# Antibody Fv designs against the bacterial sulfur carrier protein ThiS

Target, ThiS: MKLTINGEAREVDKVNTVGELLPALGLDARQVVVELNQAVIKRNDVDQTPIHENDCLEILRFVGGG

Starting Fv, numbered sequentially along each chain: VH: QVQLQESGPGLVKPSETLSLTCTVSGGSIEGGLYTWGWIRQPPGKGLEWIGSIFYDGVPSYNPSLKSRVTISVDTSKNQFSLKMNSMTAADTAVYYCARFVLTRSSSRPNTLDAHIDYWGQGTLVTVSS VL: QSALTQPPSVSGAPGQRVAISCTGSSANIGAGYDVHWYQQLPRTAPKLLIYGNSKRPSGVPDRFSGSQSGTSASLVITGLQPEDEADYFCQSYDDSLDATVFGTGTKVTVL

All structures and binding effects here are model predictions, not experimental findings.

Mutant 1. Under heavy Tyr55→Ile + Thr111→Leu + Leu112→Val, predicted affinity falls sharply below that of the starting design, which remains the reference. Heavy Leu112, in CDR-H3, packs against target Val33, Leu60 and Phe62, and the shorter valine may underfill that hydrophobic patch. The mutant has no reliable pose, so this is conjecture.

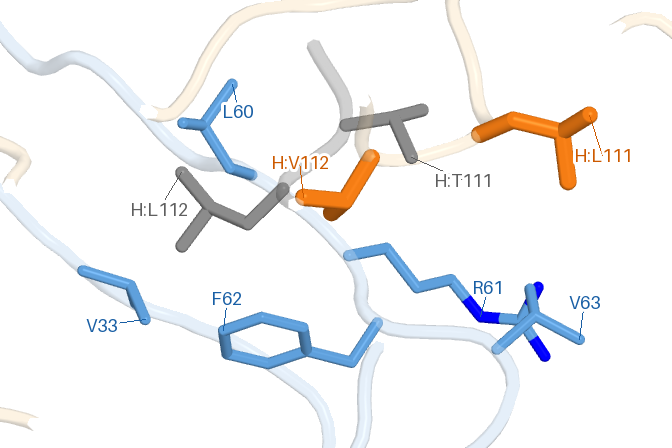
Heavy Leu112→Val and Thr111→Leu near target Val33, Leu60 and Phe62, with old side chains gray, new ones orange and target residues blue. Dashes in these pictures mark polar contacts in a single prediction; a bond that most other predictions lack is treated as absent in the text.

Mutant 2. The heavy Phe100→Leu + Val101→Glu + light Asp95→Ser variant is predicted to bind about as well as the reference, which stays. Heavy Leu100 only grazes target Gly65, where phenylalanine packs, and the other edited sites make no lasting contact. Heavy Glu30 gains a salt bridge to target Lys42 while heavy Arg104 loses its bridge to target Glu35, perhaps an even trade.

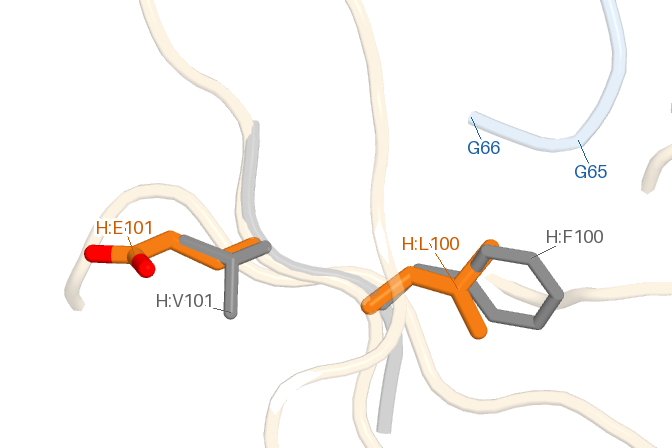
Heavy Phe100→Leu and Val101→Glu with target Gly65 and Gly66.

Mutant 3. With heavy Asn110→His, the target is expected to be held about equally tightly, and the edit is not kept. Histidine preserves this CDR-H3 position's packing on target Asn6 and backbone pairing with target Arg61. Its added hydrogen bond to target Glu58 brings no evident benefit.

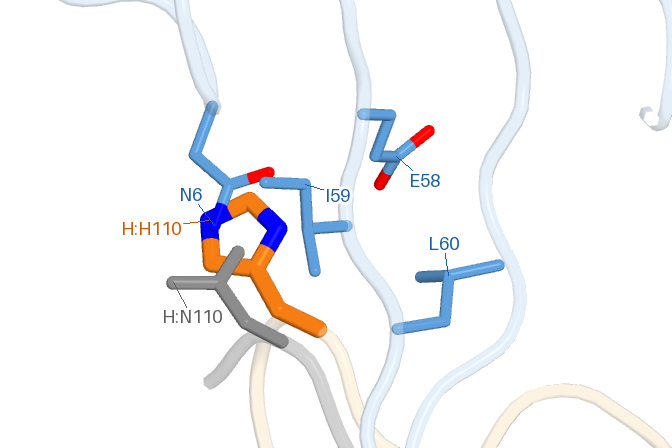
Heavy Asn110→His beside target Asn6, Glu58 and Leu60.

Mutant 4. Heavy Leu33→Ile + Arg104→Asp + Asn110→Asp is predicted to bind worse than the reference. Heavy Ile33 loses the packing on target Val33. Heavy Asp104 gives up arginine's salt bridges to target Glu35 and Glu58 and its packing on Leu60, plausibly because an acid suits this acidic patch poorly. Heavy Asp110 does add a hydrogen bond to target Asn6.

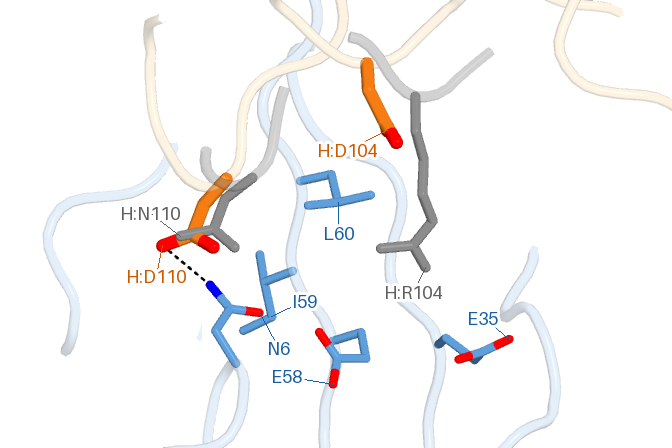
Heavy Asn110→Asp and Arg104→Asp with target Asn6, Glu35 and Glu58.

Mutant 5. For heavy Glu30→Phe + Tyr55→Phe + Asp56→Glu, the prediction is a loss of affinity. Neither phenylalanine settles against the target. In CDR-H2, heavy Glu56 hydrogen-bonds to the backbone of target Arg43 but lacks aspartate's salt bridge, suggesting that length matters as well as charge.

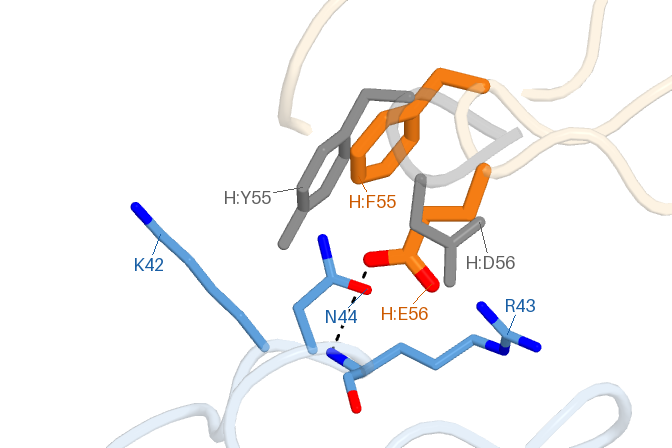
Heavy Asp56→Glu and Tyr55→Phe near target Lys42 and Arg43.

Mutant 6. If heavy Ser60→Met + Leu102→Met + Arg104→Ala goes ahead, the reference is expected to remain the better binder. Heavy Met60 gains packing on target Phe62 and Gly66, and heavy Met102 retains leucine's contact with Phe62. Alanine, however, forfeits the salt bridges and packing of heavy Arg104, which may outweigh the gain.

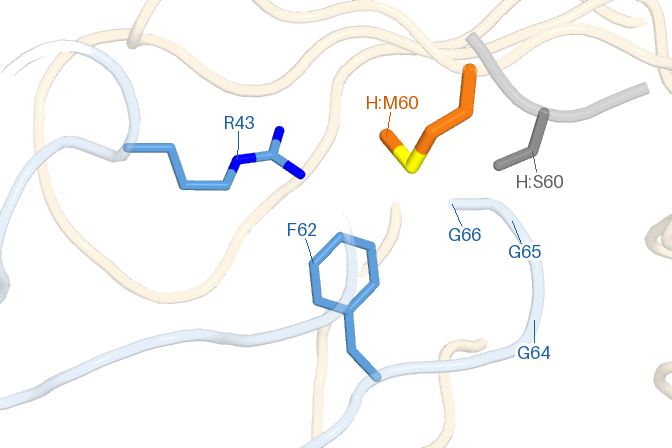
Heavy Ser60→Met near target Phe62 and Gly66.

Mutant 7. Under heavy Thr35→Gln + Tyr55→Phe + Val58→Leu, predicted affinity goes up, and this becomes the reference. Heavy Phe55 packs on target Val40 and Lys42, where tyrosine made only glancing contact. Heavy Leu58 extends valine's packing on target Arg30 to Arg43, and heavy Glu30 pairs with target Lys42. Heavy Gln35 loses threonine's hydrogen bond to target Gly65. Nonpolar contact along the basic side chains probably compensates, though no edit is isolated.

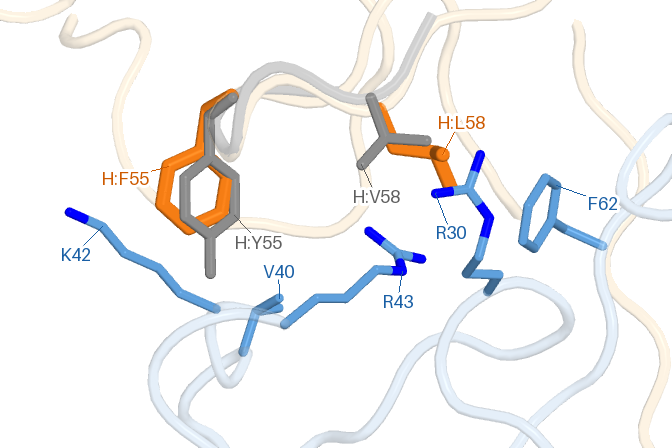
Heavy Val58→Leu and Tyr55→Phe with target Arg30, Val40, Lys42 and Arg43, the old binder laid onto the new pose.

Mutant 8. The heavy Pro59→Thr + Asp113→Glu + His115→Pro variant is predicted to bind more tightly than the reference, and replaces it. Heavy position 113 only brushes target Val63 with either acid, and the other sites have no stable target contact before or after. The contacts do not explain the gain.

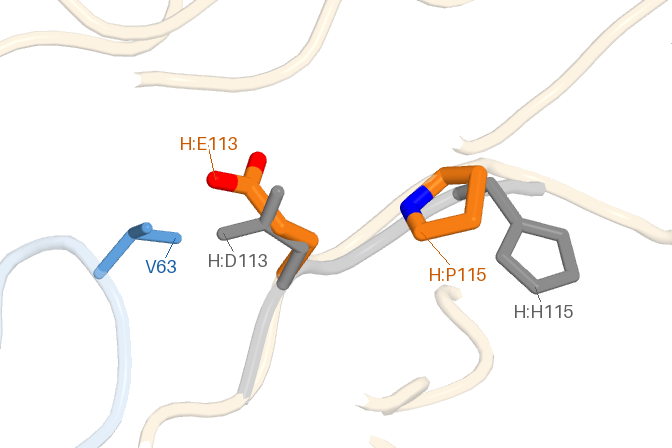
Heavy Asp113→Glu and His115→Pro with target Val63.

Mutant 9. Should heavy Asp56→Gly + Leu58→Asp + Thr111→Arg be adopted, the target is expected to be held far more weakly. Glycine removes the salt bridge and hydrogen bond from heavy Asp56 to target Arg43, and heavy Asp58 keeps only the packing on target Arg30. Heavy Arg111 reaches the backbone of target Gly65 but lies against target Arg61, where like charges may repel.

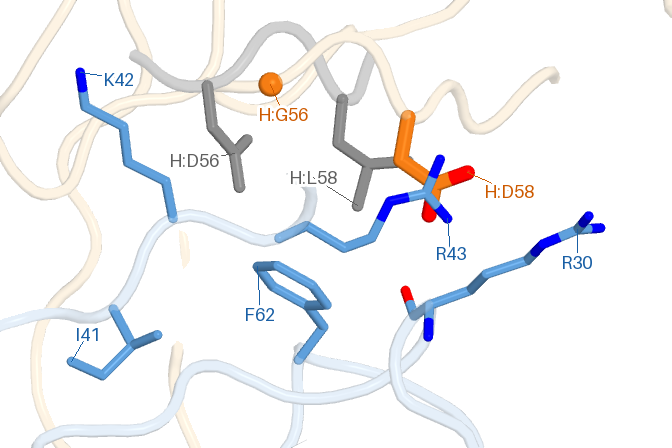
Heavy Leu58→Asp and Asp56→Gly near target Arg30, Lys42 and Arg43.

Mutant 10. Heavy Phe100→Val is predicted to bind better than the reference and is carried forward. In this background neither side chain makes lasting contact with the target. The benefit may be indirect, perhaps through how the base of CDR-H3 packs.

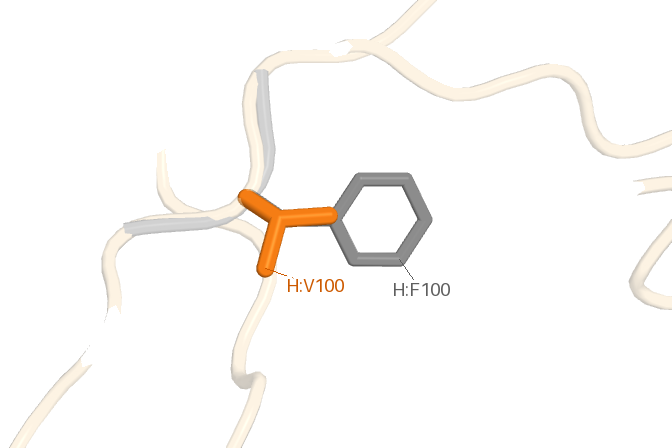
Heavy Phe100→Val, with no target residue close enough to draw.

Mutant 11. For heavy Leu58→Gln + Ala114→Phe + light Tyr93→Phe, the prediction is a large loss of affinity. Heavy Gln58 trades packing on target Arg30 for a hydrogen bond to its backbone. Heavy Phe114 adds packing on target Phe62 and Val63, while light Phe93 retains tyrosine's contacts with target Val63 and Gly64. The unedited heavy Asp56 loses its salt bridge to target Arg43, a possible cause.

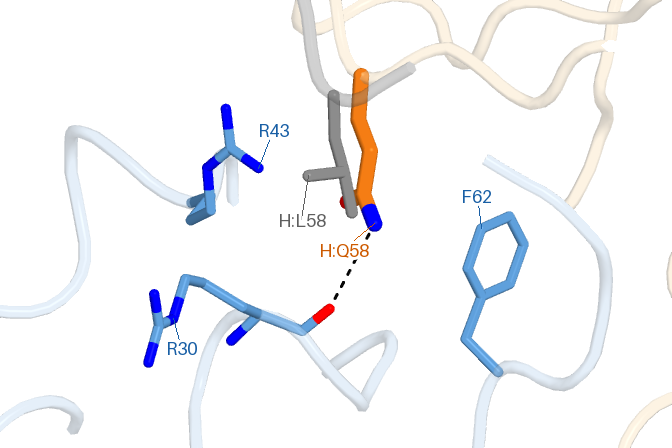
Heavy Leu58→Gln with target Arg30, Arg43 and Phe62.

Mutant 12. If heavy Asp56→Asn + Leu58→Ser + Asn110→Arg goes ahead, the reference is expected to be much the better binder. Neutral heavy Asn56 still touches target Arg43 but cannot form the salt bridge. Heavy Ser58 swaps leucine's packing for a hydrogen bond to the backbone of target Arg30. Heavy Arg110 adds packing on target Leu60, apparently to little avail.

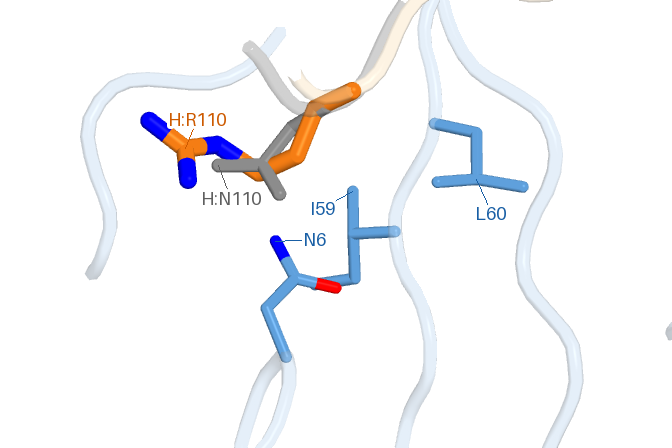
Heavy Asn110→Arg near target Asn6 and Leu60.

Mutant 13. Under heavy Asp56→Glu + Asn110→Arg + Thr111→Val, predicted affinity drops steeply. Heavy Arg110 gains contacts with target Leu60 and the Asn6 backbone, and heavy Val111 packs on target Val63. Heavy Glu56 again misses the salt bridge to target Arg43, leaning toward Asn44 instead, which may account for part of the loss.

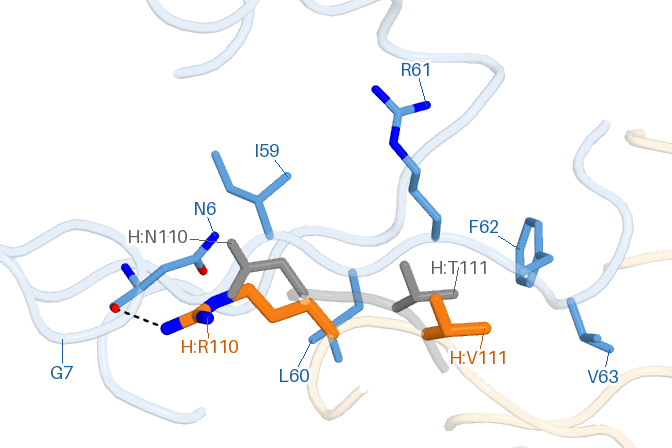
Heavy Asn110→Arg and Thr111→Val with target Asn6, Leu60 and Val63.

Mutant 14. The heavy Asn110→Gln variant is predicted to bind less tightly than the reference. Glutamine keeps asparagine's contacts and adds a hydrogen bond to target Asn6, so the contacts leave the decline unexplained.

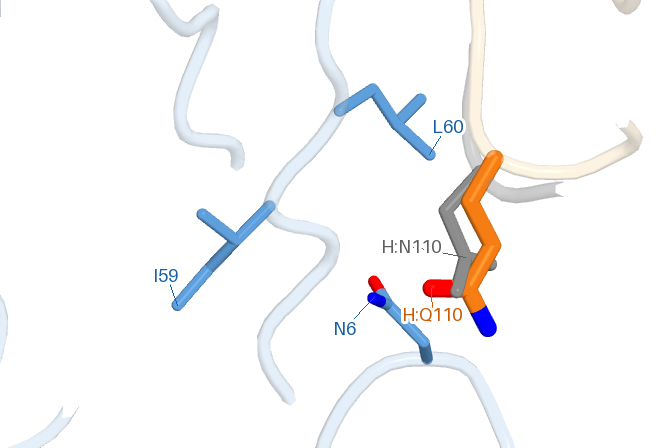
Heavy Asn110→Gln beside target Asn6 and Leu60.

Mutant 15. With heavy Asp56→Arg, the target is expected to be held far more weakly. Of aspartate's contacts, only hydrogen bonding to target Arg43 survives, now through the arginine's backbone. The pose shifts, and heavy Glu30 loses its salt bridge to target Lys42. This lone edit suggests that a positive charge suits the basic patch poorly.

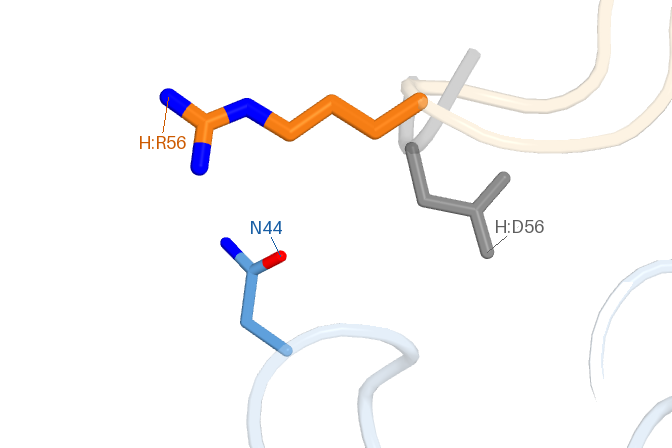
Heavy Asp56→Arg near target Asn44, the old binder laid onto the new pose.

The best design is mutant 10, which includes the edits of mutants 7 and 8. It is predicted to bind far better than the start, with a confidently modelled interface.

Final Fv: VH: QVQLQESGPGLVKPSETLSLTCTVSGGSIEGGLYQWGWIRQPPGKGLEWIGSIFFDGLTSYNPSLKSRVTISVDTSKNQFSLKMNSMTAADTAVYYCARVVLTRSSSRPNTLEAPIDYWGQGTLVTVSS VL: QSALTQPPSVSGAPGQRVAISCTGSSANIGAGYDVHWYQQLPRTAPKLLIYGNSKRPSGVPDRFSGSQSGTSASLVITGLQPEDEADYFCQSYDDSLDATVFGTGTKVTVL

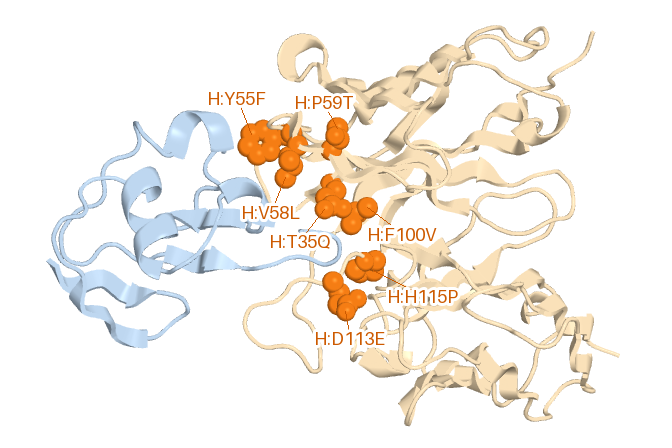
The final complex, target pale blue and binder pale orange, with side chains that differ from the start as orange spheres.

Against the basic patch of target Arg30, Lys42 and Arg43, the predictions favor aspartate at heavy 56, supported by heavy Glu30 and the nonpolar heavy Phe54, Phe55 and Leu58. Opposite target Glu58 they favor arginine at heavy 104. Heavy Leu33 and Leu112 cover target Val33, with Leu112 also reaching Leu60 and Phe62, while light Tyr33 and Tyr93 cover target Val63. Heavy 110 pairs with the backbone of target Arg61 and accepts asparagine or histidine. Away from the contacts, valine is preferred to phenylalanine at heavy 100.

The predictions argue against arginine at heavy 56 and glutamine at heavy 110. On the weaker evidence of combined edits, they also discourage other replacements of heavy Asp56, polar residues at heavy 58, removing heavy Arg104 and shortening heavy Leu112.